# Side-chain changes in a nanobody modelled against a plant ACB domain protein

Target, an ACB domain-containing protein from Mesangiospermae: MGLKEDFEEYAEKAKALPETQSTSNEDKLILYGLFKHATVGVANTARPGMCNMRERAKWDAWEAVKDKSKEEAMNDYITKVKQLQEEAAAAGAC

Starting binder, a nanobody: DVQLQASGGGSVQAGGSLRLSCVASQNISSSYYMGWYRQVPGSQRERVALIFYRLKFYAGSVEGRFTISRDNAKNSIYLQMNNLKPEDSAVYYCRALYSSSYWGQGTQVTVSS

Structure prediction before any mutation:
Amino acid sequence: MGLKEDFEEYAEKAKALPETQSTSNEDKLILYGLFKHATVGVANTARPGMCNMRERAKWDAWEAVKDKSKEEAMNDYITKVKQLQEEAAAAGAC
Amino acid sequence: DVQLQASGGGSVQAGGSLRLSCVASQNISSSYYMGWYRQVPGSQRERVALIFYRLKFYAGSVEGRFTISRDNAKNSIYLQMNNLKPEDSAVYYCRALYSSSYWGQGTQVTVSS
Repeated sequence: MGLKEDFEEYAEKAKALPETQSTSNEDKLILYGLFKHATVGVANTARPGMCNMRERAKWDAWEAVKDKSKEEAMNDYITKVKQLQEEAAAAGAC
Repeated sequence: DVQLQASGGGSVQAGGSLRLSCVASQNISSSYYMGWYRQVPGSQRERVALIFYRLKFYAGSVEGRFTISRDNAKNSIYLQMNNLKPEDSAVYYCRALYSSSYWGQGTQVTVSS
């Protein structure tokens, strides 16, 4: 199975993560930035203004990945989802 | 295998400062996520600060007082802790994500009233 197929698989698995208590807002921003870079590439919109702090944080996470290839972003995304799955499993083991 | 060595802990009076260091055995430019966590006995580890590429995030309880930074030339990340409070007393751990998650050993920080 290739890298793009693995990325798509883990993107589906990530949908279950927001339902757990172990996934923080910062983790969601990280996944968002990696996903956008993996699928779109370098941020192609203007940075949102200060009245839109949530959208601004999302854009900043996306722009942070700009120096990486799409393939590197896919690998980092997969690694992050795996890490969050492991933390969720550990938190739920009780 | 990546090894992380944390240091810089110690005892300090309230209002004081400490700087924690964490040295990695691999090039830290290969890691997209590095952070500092802390733990008091009987509690779960709390994420205190993290770097995601060039972005920095802080726990609300430390924002404005703590600063995370990195120095790629020294393969190190730092946590500058200013205006320390007794509730900051904990064992502090560094963490880095490469292909897996790695933790350093803890370094004790004790803040006296």

The site was largely helical, with a hydrophobic patch (target L29, I30, L34, A61, A64 and V65) among charged and polar residues. The binder's CDR2 covered this patch, CDR1 reached target I30, D76 and K80, and CDR3 met target Q83 and E87. Numbering is sequential along each chain and follows no antibody scheme. All structures and binding outcomes were computed, and none was measured.

## Round 1: R54->I and F57->Y

The CDR2 changes R54->I and F57->Y were predicted to weaken binding greatly. In the starting design, binder R54 formed salt bridges with target E63 and D67, while binder F57 lay against target E26 and L29. The variant could not be placed reliably. Losing a positive charge beside acidic residues was a plausible cause, although the added tyrosine hydroxyl may also have mattered.

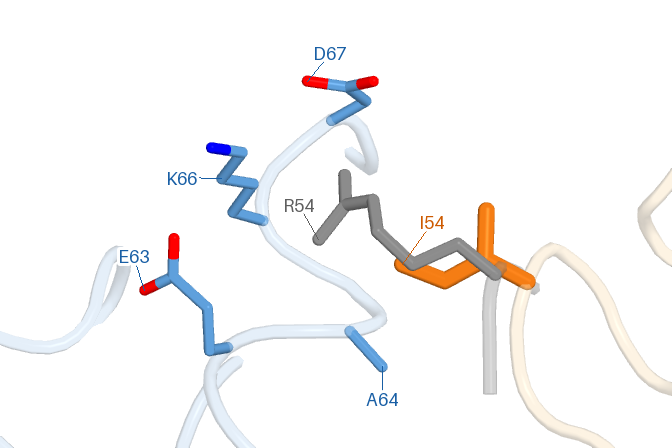
R54->I near target E63, K66 and D67, with the old side chain gray, the new one orange and target residues blue. Throughout, dashed lines are the polar contacts of just the one model drawn; the discussion ignores those that don't recur across predictions.

## Round 2: F52->T and R54->H

Predicted affinity decreased sharply with F52->T and R54->H, and no dependable binding mode emerged. Binder F52 had covered target I30, L34, A61, A64 and V65. Threonine was probably too small to fill that surface, and mostly neutral histidine would poorly replace arginine's salt bridges.

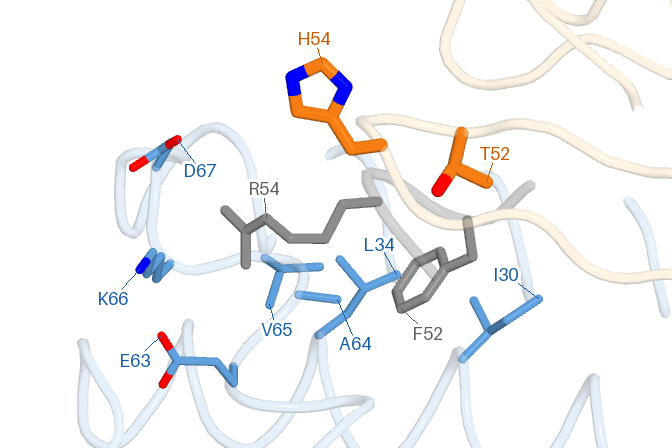
F52->T and R54->H with target I30, L34, E63, V65 and D67.

## Round 3: L50->W and Y53->L

Together, L50->W and Y53->L in CDR2 were predicted to destabilize the complex severely, leaving its geometry uncertain. Binder Y53 had rested on target L34, A64, V65 and K68 and hydrogen-bonded to target D76, whereas binder L50 only grazed target I30. Crowding by tryptophan or loss of the tyrosine ring could have been responsible.

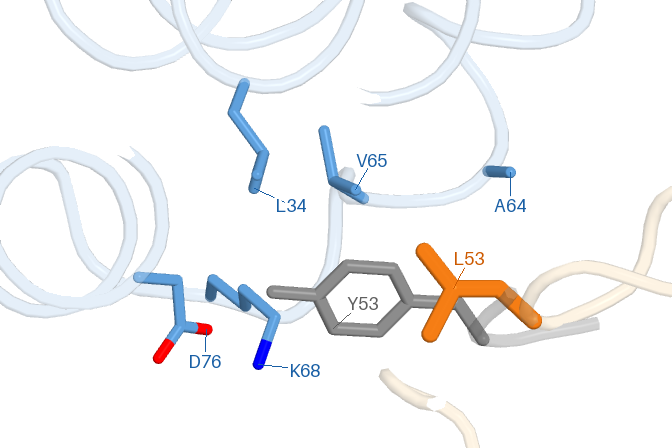
Y53->L among target L34, A64, V65, K68 and D76.

## Round 4: S29->Y and L55->I

The variant with S29->Y and L55->I was far inferior by the score and had no credible placement. Binder S29, in CDR1, had skimmed target K68, while binder L55 fitted against target D60, A61 and A64. Isoleucine branches closer to the backbone and may have spoiled that fit, but the bulky new tyrosine was also suspect.

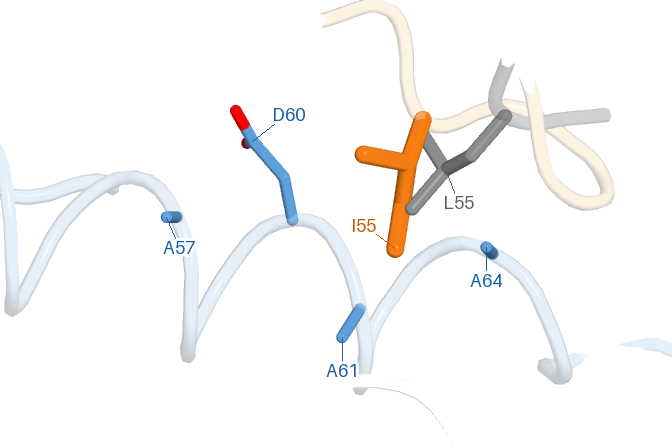
L55->I beside target A57, D60, A61 and A64.

## Round 5: F52->R and F57->R

With F52->R and F57->R, the nanobody was predicted to bind much more weakly. Both rings had covered nonpolar surface, including target L29, I30 and L34, where burying a charge would probably be costly. No reliable model of the new contacts was obtained.

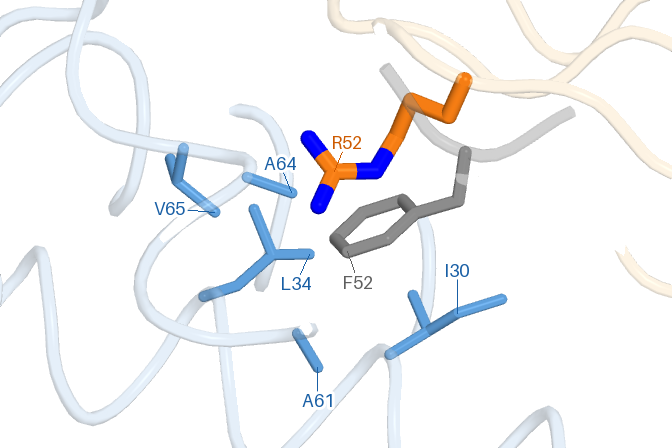
F52->R, laid onto the earlier design's pose, with target I30, L34, A61, A64 and V65.

## Round 6: Y53->H and K56->P

Y53->H and K56->P left predicted affinity about level, so the starting design remained the current lead. Binder H53 still met target A64, V65 and K68, but lost the contact with target L34 and the hydrogen bond to target D76. Those interactions therefore appeared dispensable. Binder position 56 had no lasting contact before or after.

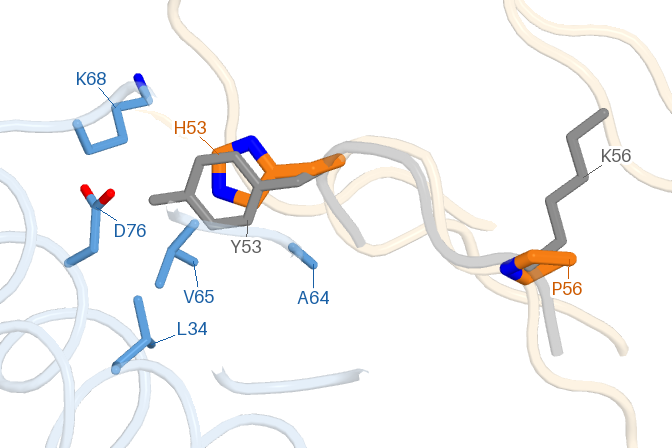
Y53->H and K56->P with target L34, A64, V65, K68 and D76.

## Round 7: Y32->L and Y53->H

Pairing Y32->L with Y53->H was predicted to strengthen binding, and both were carried forward. In CDR1, binder L32 gave up tyrosine's hydrogen bond to the backbone of target K80 and nestled against target D76 and K80. Binder H53 behaved as before. Elsewhere, binder Y33 gained hydrogen bonds to target K80 and Q83, and binder R54 gained a salt bridge with target D60 and no longer sat near the like-charged target K66. Comparison with round 6 suggested that the smaller leucine helped its neighbours settle, though it was never tested alone.

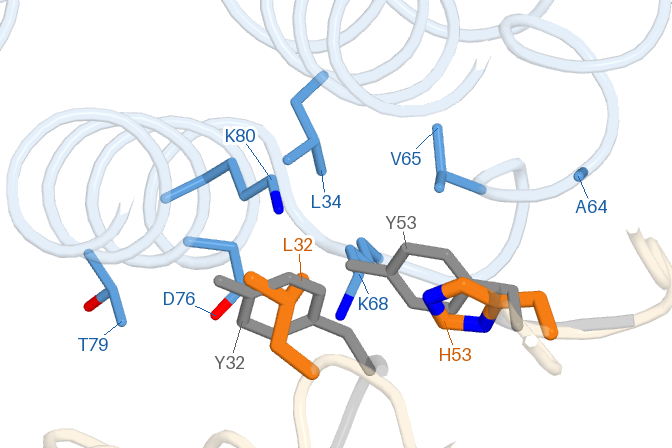
Y32->L and Y53->H near target L34, V65, D76 and K80.

## Round 8: Y58->F and R95->V

Predicted affinity increased with Y58->F and R95->V, which joined the current lead. In CDR3, valine gave up arginine's salt bridge with target E87 and made no steady contact. Binder F58 newly brushed target E26, and binder L32 traded target K80 for the nonpolar target L34. Exposed salt bridges often contribute little, but the contacts did not clearly explain the gain.

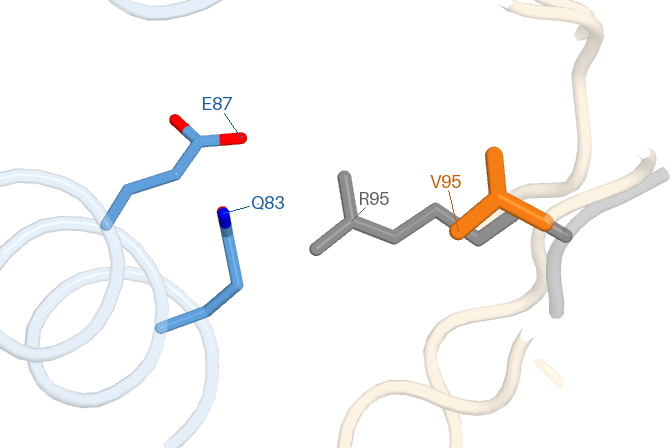
R95->V with target Q83 and E87.

## Round 9: L97->G and S101->V

The CDR3 changes L97->G and S101->V were predicted to destabilize the complex markedly. Binder L97 had spanned target T79, K80 and Q83, whereas glycine scarcely reached the last of these. Binder Y33 also lost its contact with target I30 and its hydrogen bond to target K80. New contacts from binder V101 and Y98 to target Q83 apparently could not replace the leucine's packing.

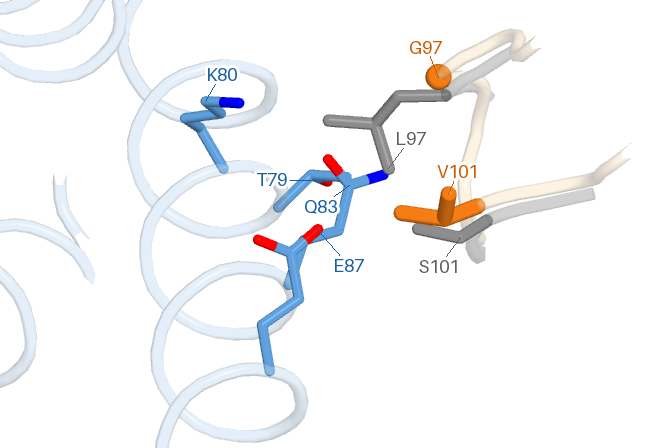
L97->G and S101->V alongside target T79, K80, Q83 and E87.

## Round 10: Y33->H and S99->N

The design bearing Y33->H and S99->N was superior by the score and became the current lead. Binder H33 kept its packing and hydrogen bond with target K80 while releasing target I30 and Q83. Binder L32 shifted to target T79, and binder F52 took over target L34. Since binder position 99 only grazed target T79 either way, the compact histidine seemed the likelier contributor, although neither change was isolated.

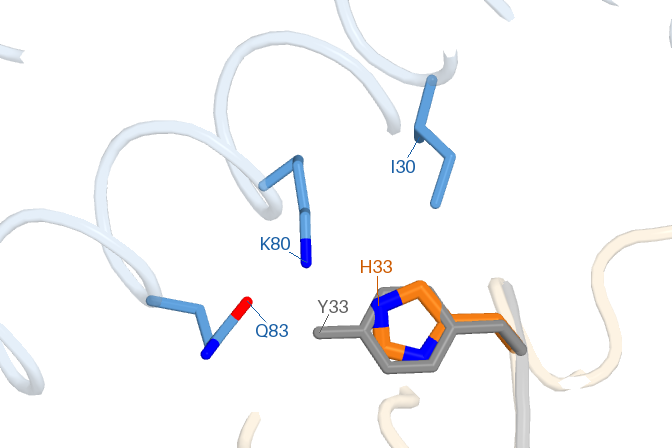
Y33->H with target I30, K80 and Q83.

## Round 11: S30->R and K56->I

S30->R and K56->I made no appreciable difference to predicted binding and were not retained. Neither binder position, in CDR1 and CDR2 respectively, engaged the target steadily before or after, which probably explained the tolerance.

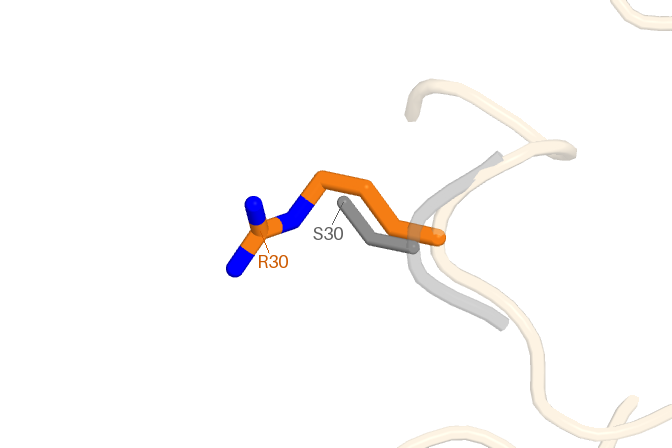
S30->R, with no target residue close enough to be drawn.

## Round 12: S30->R and M34->I

By the score, S30->R with M34->I roughly matched the current lead, which stayed in place. Both CDR1 positions remained without steady contacts. Binder F57 exchanged target L29 for target I30, one aliphatic partner for another.

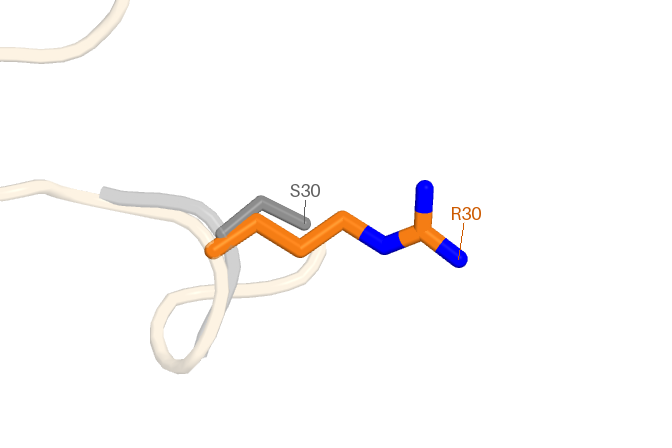
S30->R, shown without target residues because none lies nearby.

## Round 13: L50->A and Y98->N

L50->A and Y98->N were predicted to weaken binding substantially. The binder shifted: position 50 grazed target E26 instead of I30, and position 98, formerly near target T79, made a backbone hydrogen bond to target Q83. Binder H33 turned toward target E26 and I30, and CDR1 lost its packing against target D76, T79 and K80. Residues with only light contacts may thus have helped orient the nanobody.

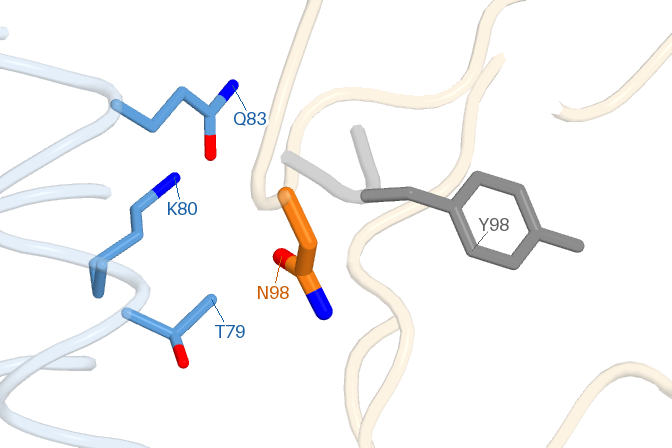
Y98->N with target T79, K80 and Q83, the old binder laid onto the new pose.

## Round 14: H33->A and N99->W

A large decrease in predicted affinity followed H33->A and N99->W. Alanine lost histidine's hydrogen bond and packing with target K80, merely brushing target I30. Tryptophan found no steady partner where asparagine had skimmed target T79. The lost grip on target K80 was the simplest explanation.

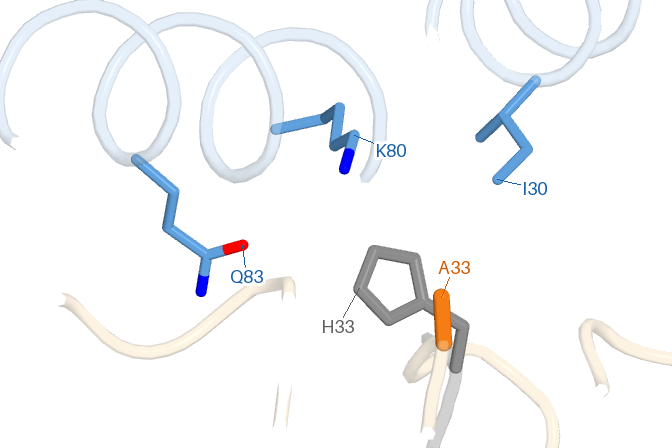
H33->A near target I30, K80 and Q83.

## Round 15: L55->H and Y98->S

Carrying L55->H and Y98->S, the nanobody was predicted to bind far more weakly. Leucine's close fit against target D60, A61 and A64 dwindled to glancing contacts, and binder F52 and H53 lost target L34 and V65, respectively. Binder position 98 still grazed target T79. Polar histidine probably suited the alanine surface poorly, though both rounds that replaced binder Y98 fared badly.

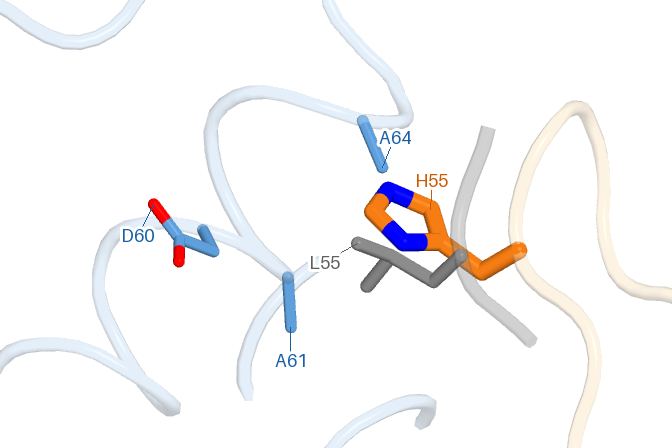
L55->H beside target D60, A61 and A64.

## Round 16: F57->V and F58->N

F57->V and F58->N gave a design far inferior by the score. Valine retained target E26 but lost target L29, and asparagine lost the light touch on target E26. Binder H53 also parted from target V65, and binder R54 and L55 from target D60, suggesting that one or both rings had braced CDR2.

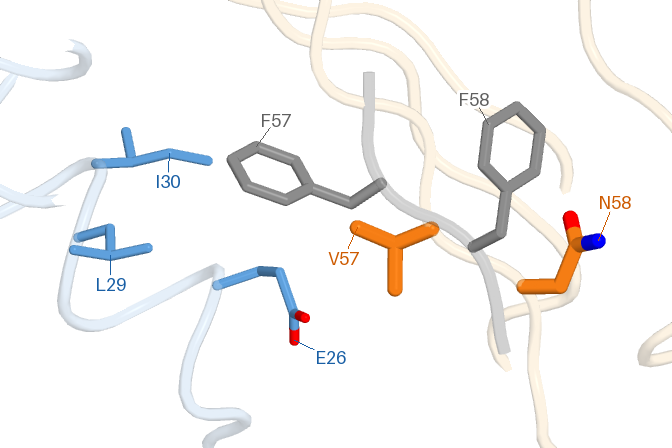
F57->V and F58->N with target E26, L29 and I30.

## The final design and what the target favored

The best design overall came from round 10: DVQLQASGGGSVQAGGSLRLSCVASQNISSSLHMGWYRQVPGSQRERVALIFHRLKFFAGSVEGRFTISRDNAKNSIYLQMNNLKPEDSAVYYCVALYNSSYWGQGTQVTVSS

It combined Y32->L, Y33->H, Y53->H, Y58->F, R95->V and S99->N, and was predicted to bind far more tightly than the start. Its confidently modelled interface included the framework: binder Y37 hydrogen-bonded to target E87, and binder R47 engaged target S24 and D27.

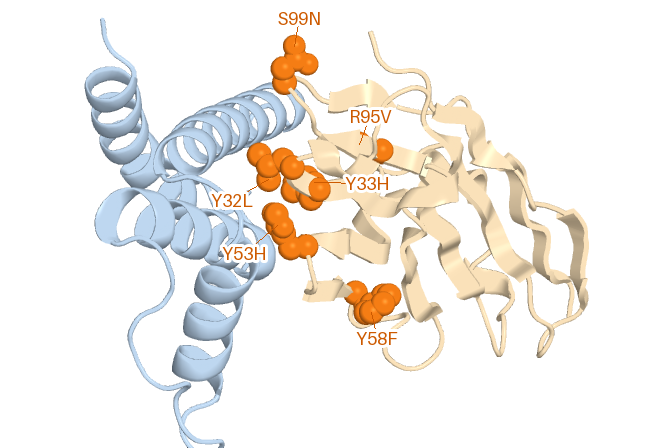
The final complex, with the target pale blue, the binder pale orange and side chains differing from the start as orange spheres.

The predictions favored a hydrophobic CDR2 over the target's nonpolar patch, with phenylalanine at binder positions 52 and 57 and leucine at 55. Beside these, they favored a ring at binder position 53 and arginine at 54, facing the acidic target D60 and E63. Along target D76 to Q83, they preferred leucines at binder positions 32 and 97 and a compact hydrogen-bonding residue at 33. Binder positions 30, 34 and 56 tolerated the changes tried, and 95 needed no salt bridge.

Because changes came in pairs, these preferences remain inferences. Within that limit, the predictions argued against shrinking the main packing residues, making the hydrophobic ones polar or charged, removing the charge of binder R54, or treating lightly contacting residues such as binder L50 and Y98 as free to change.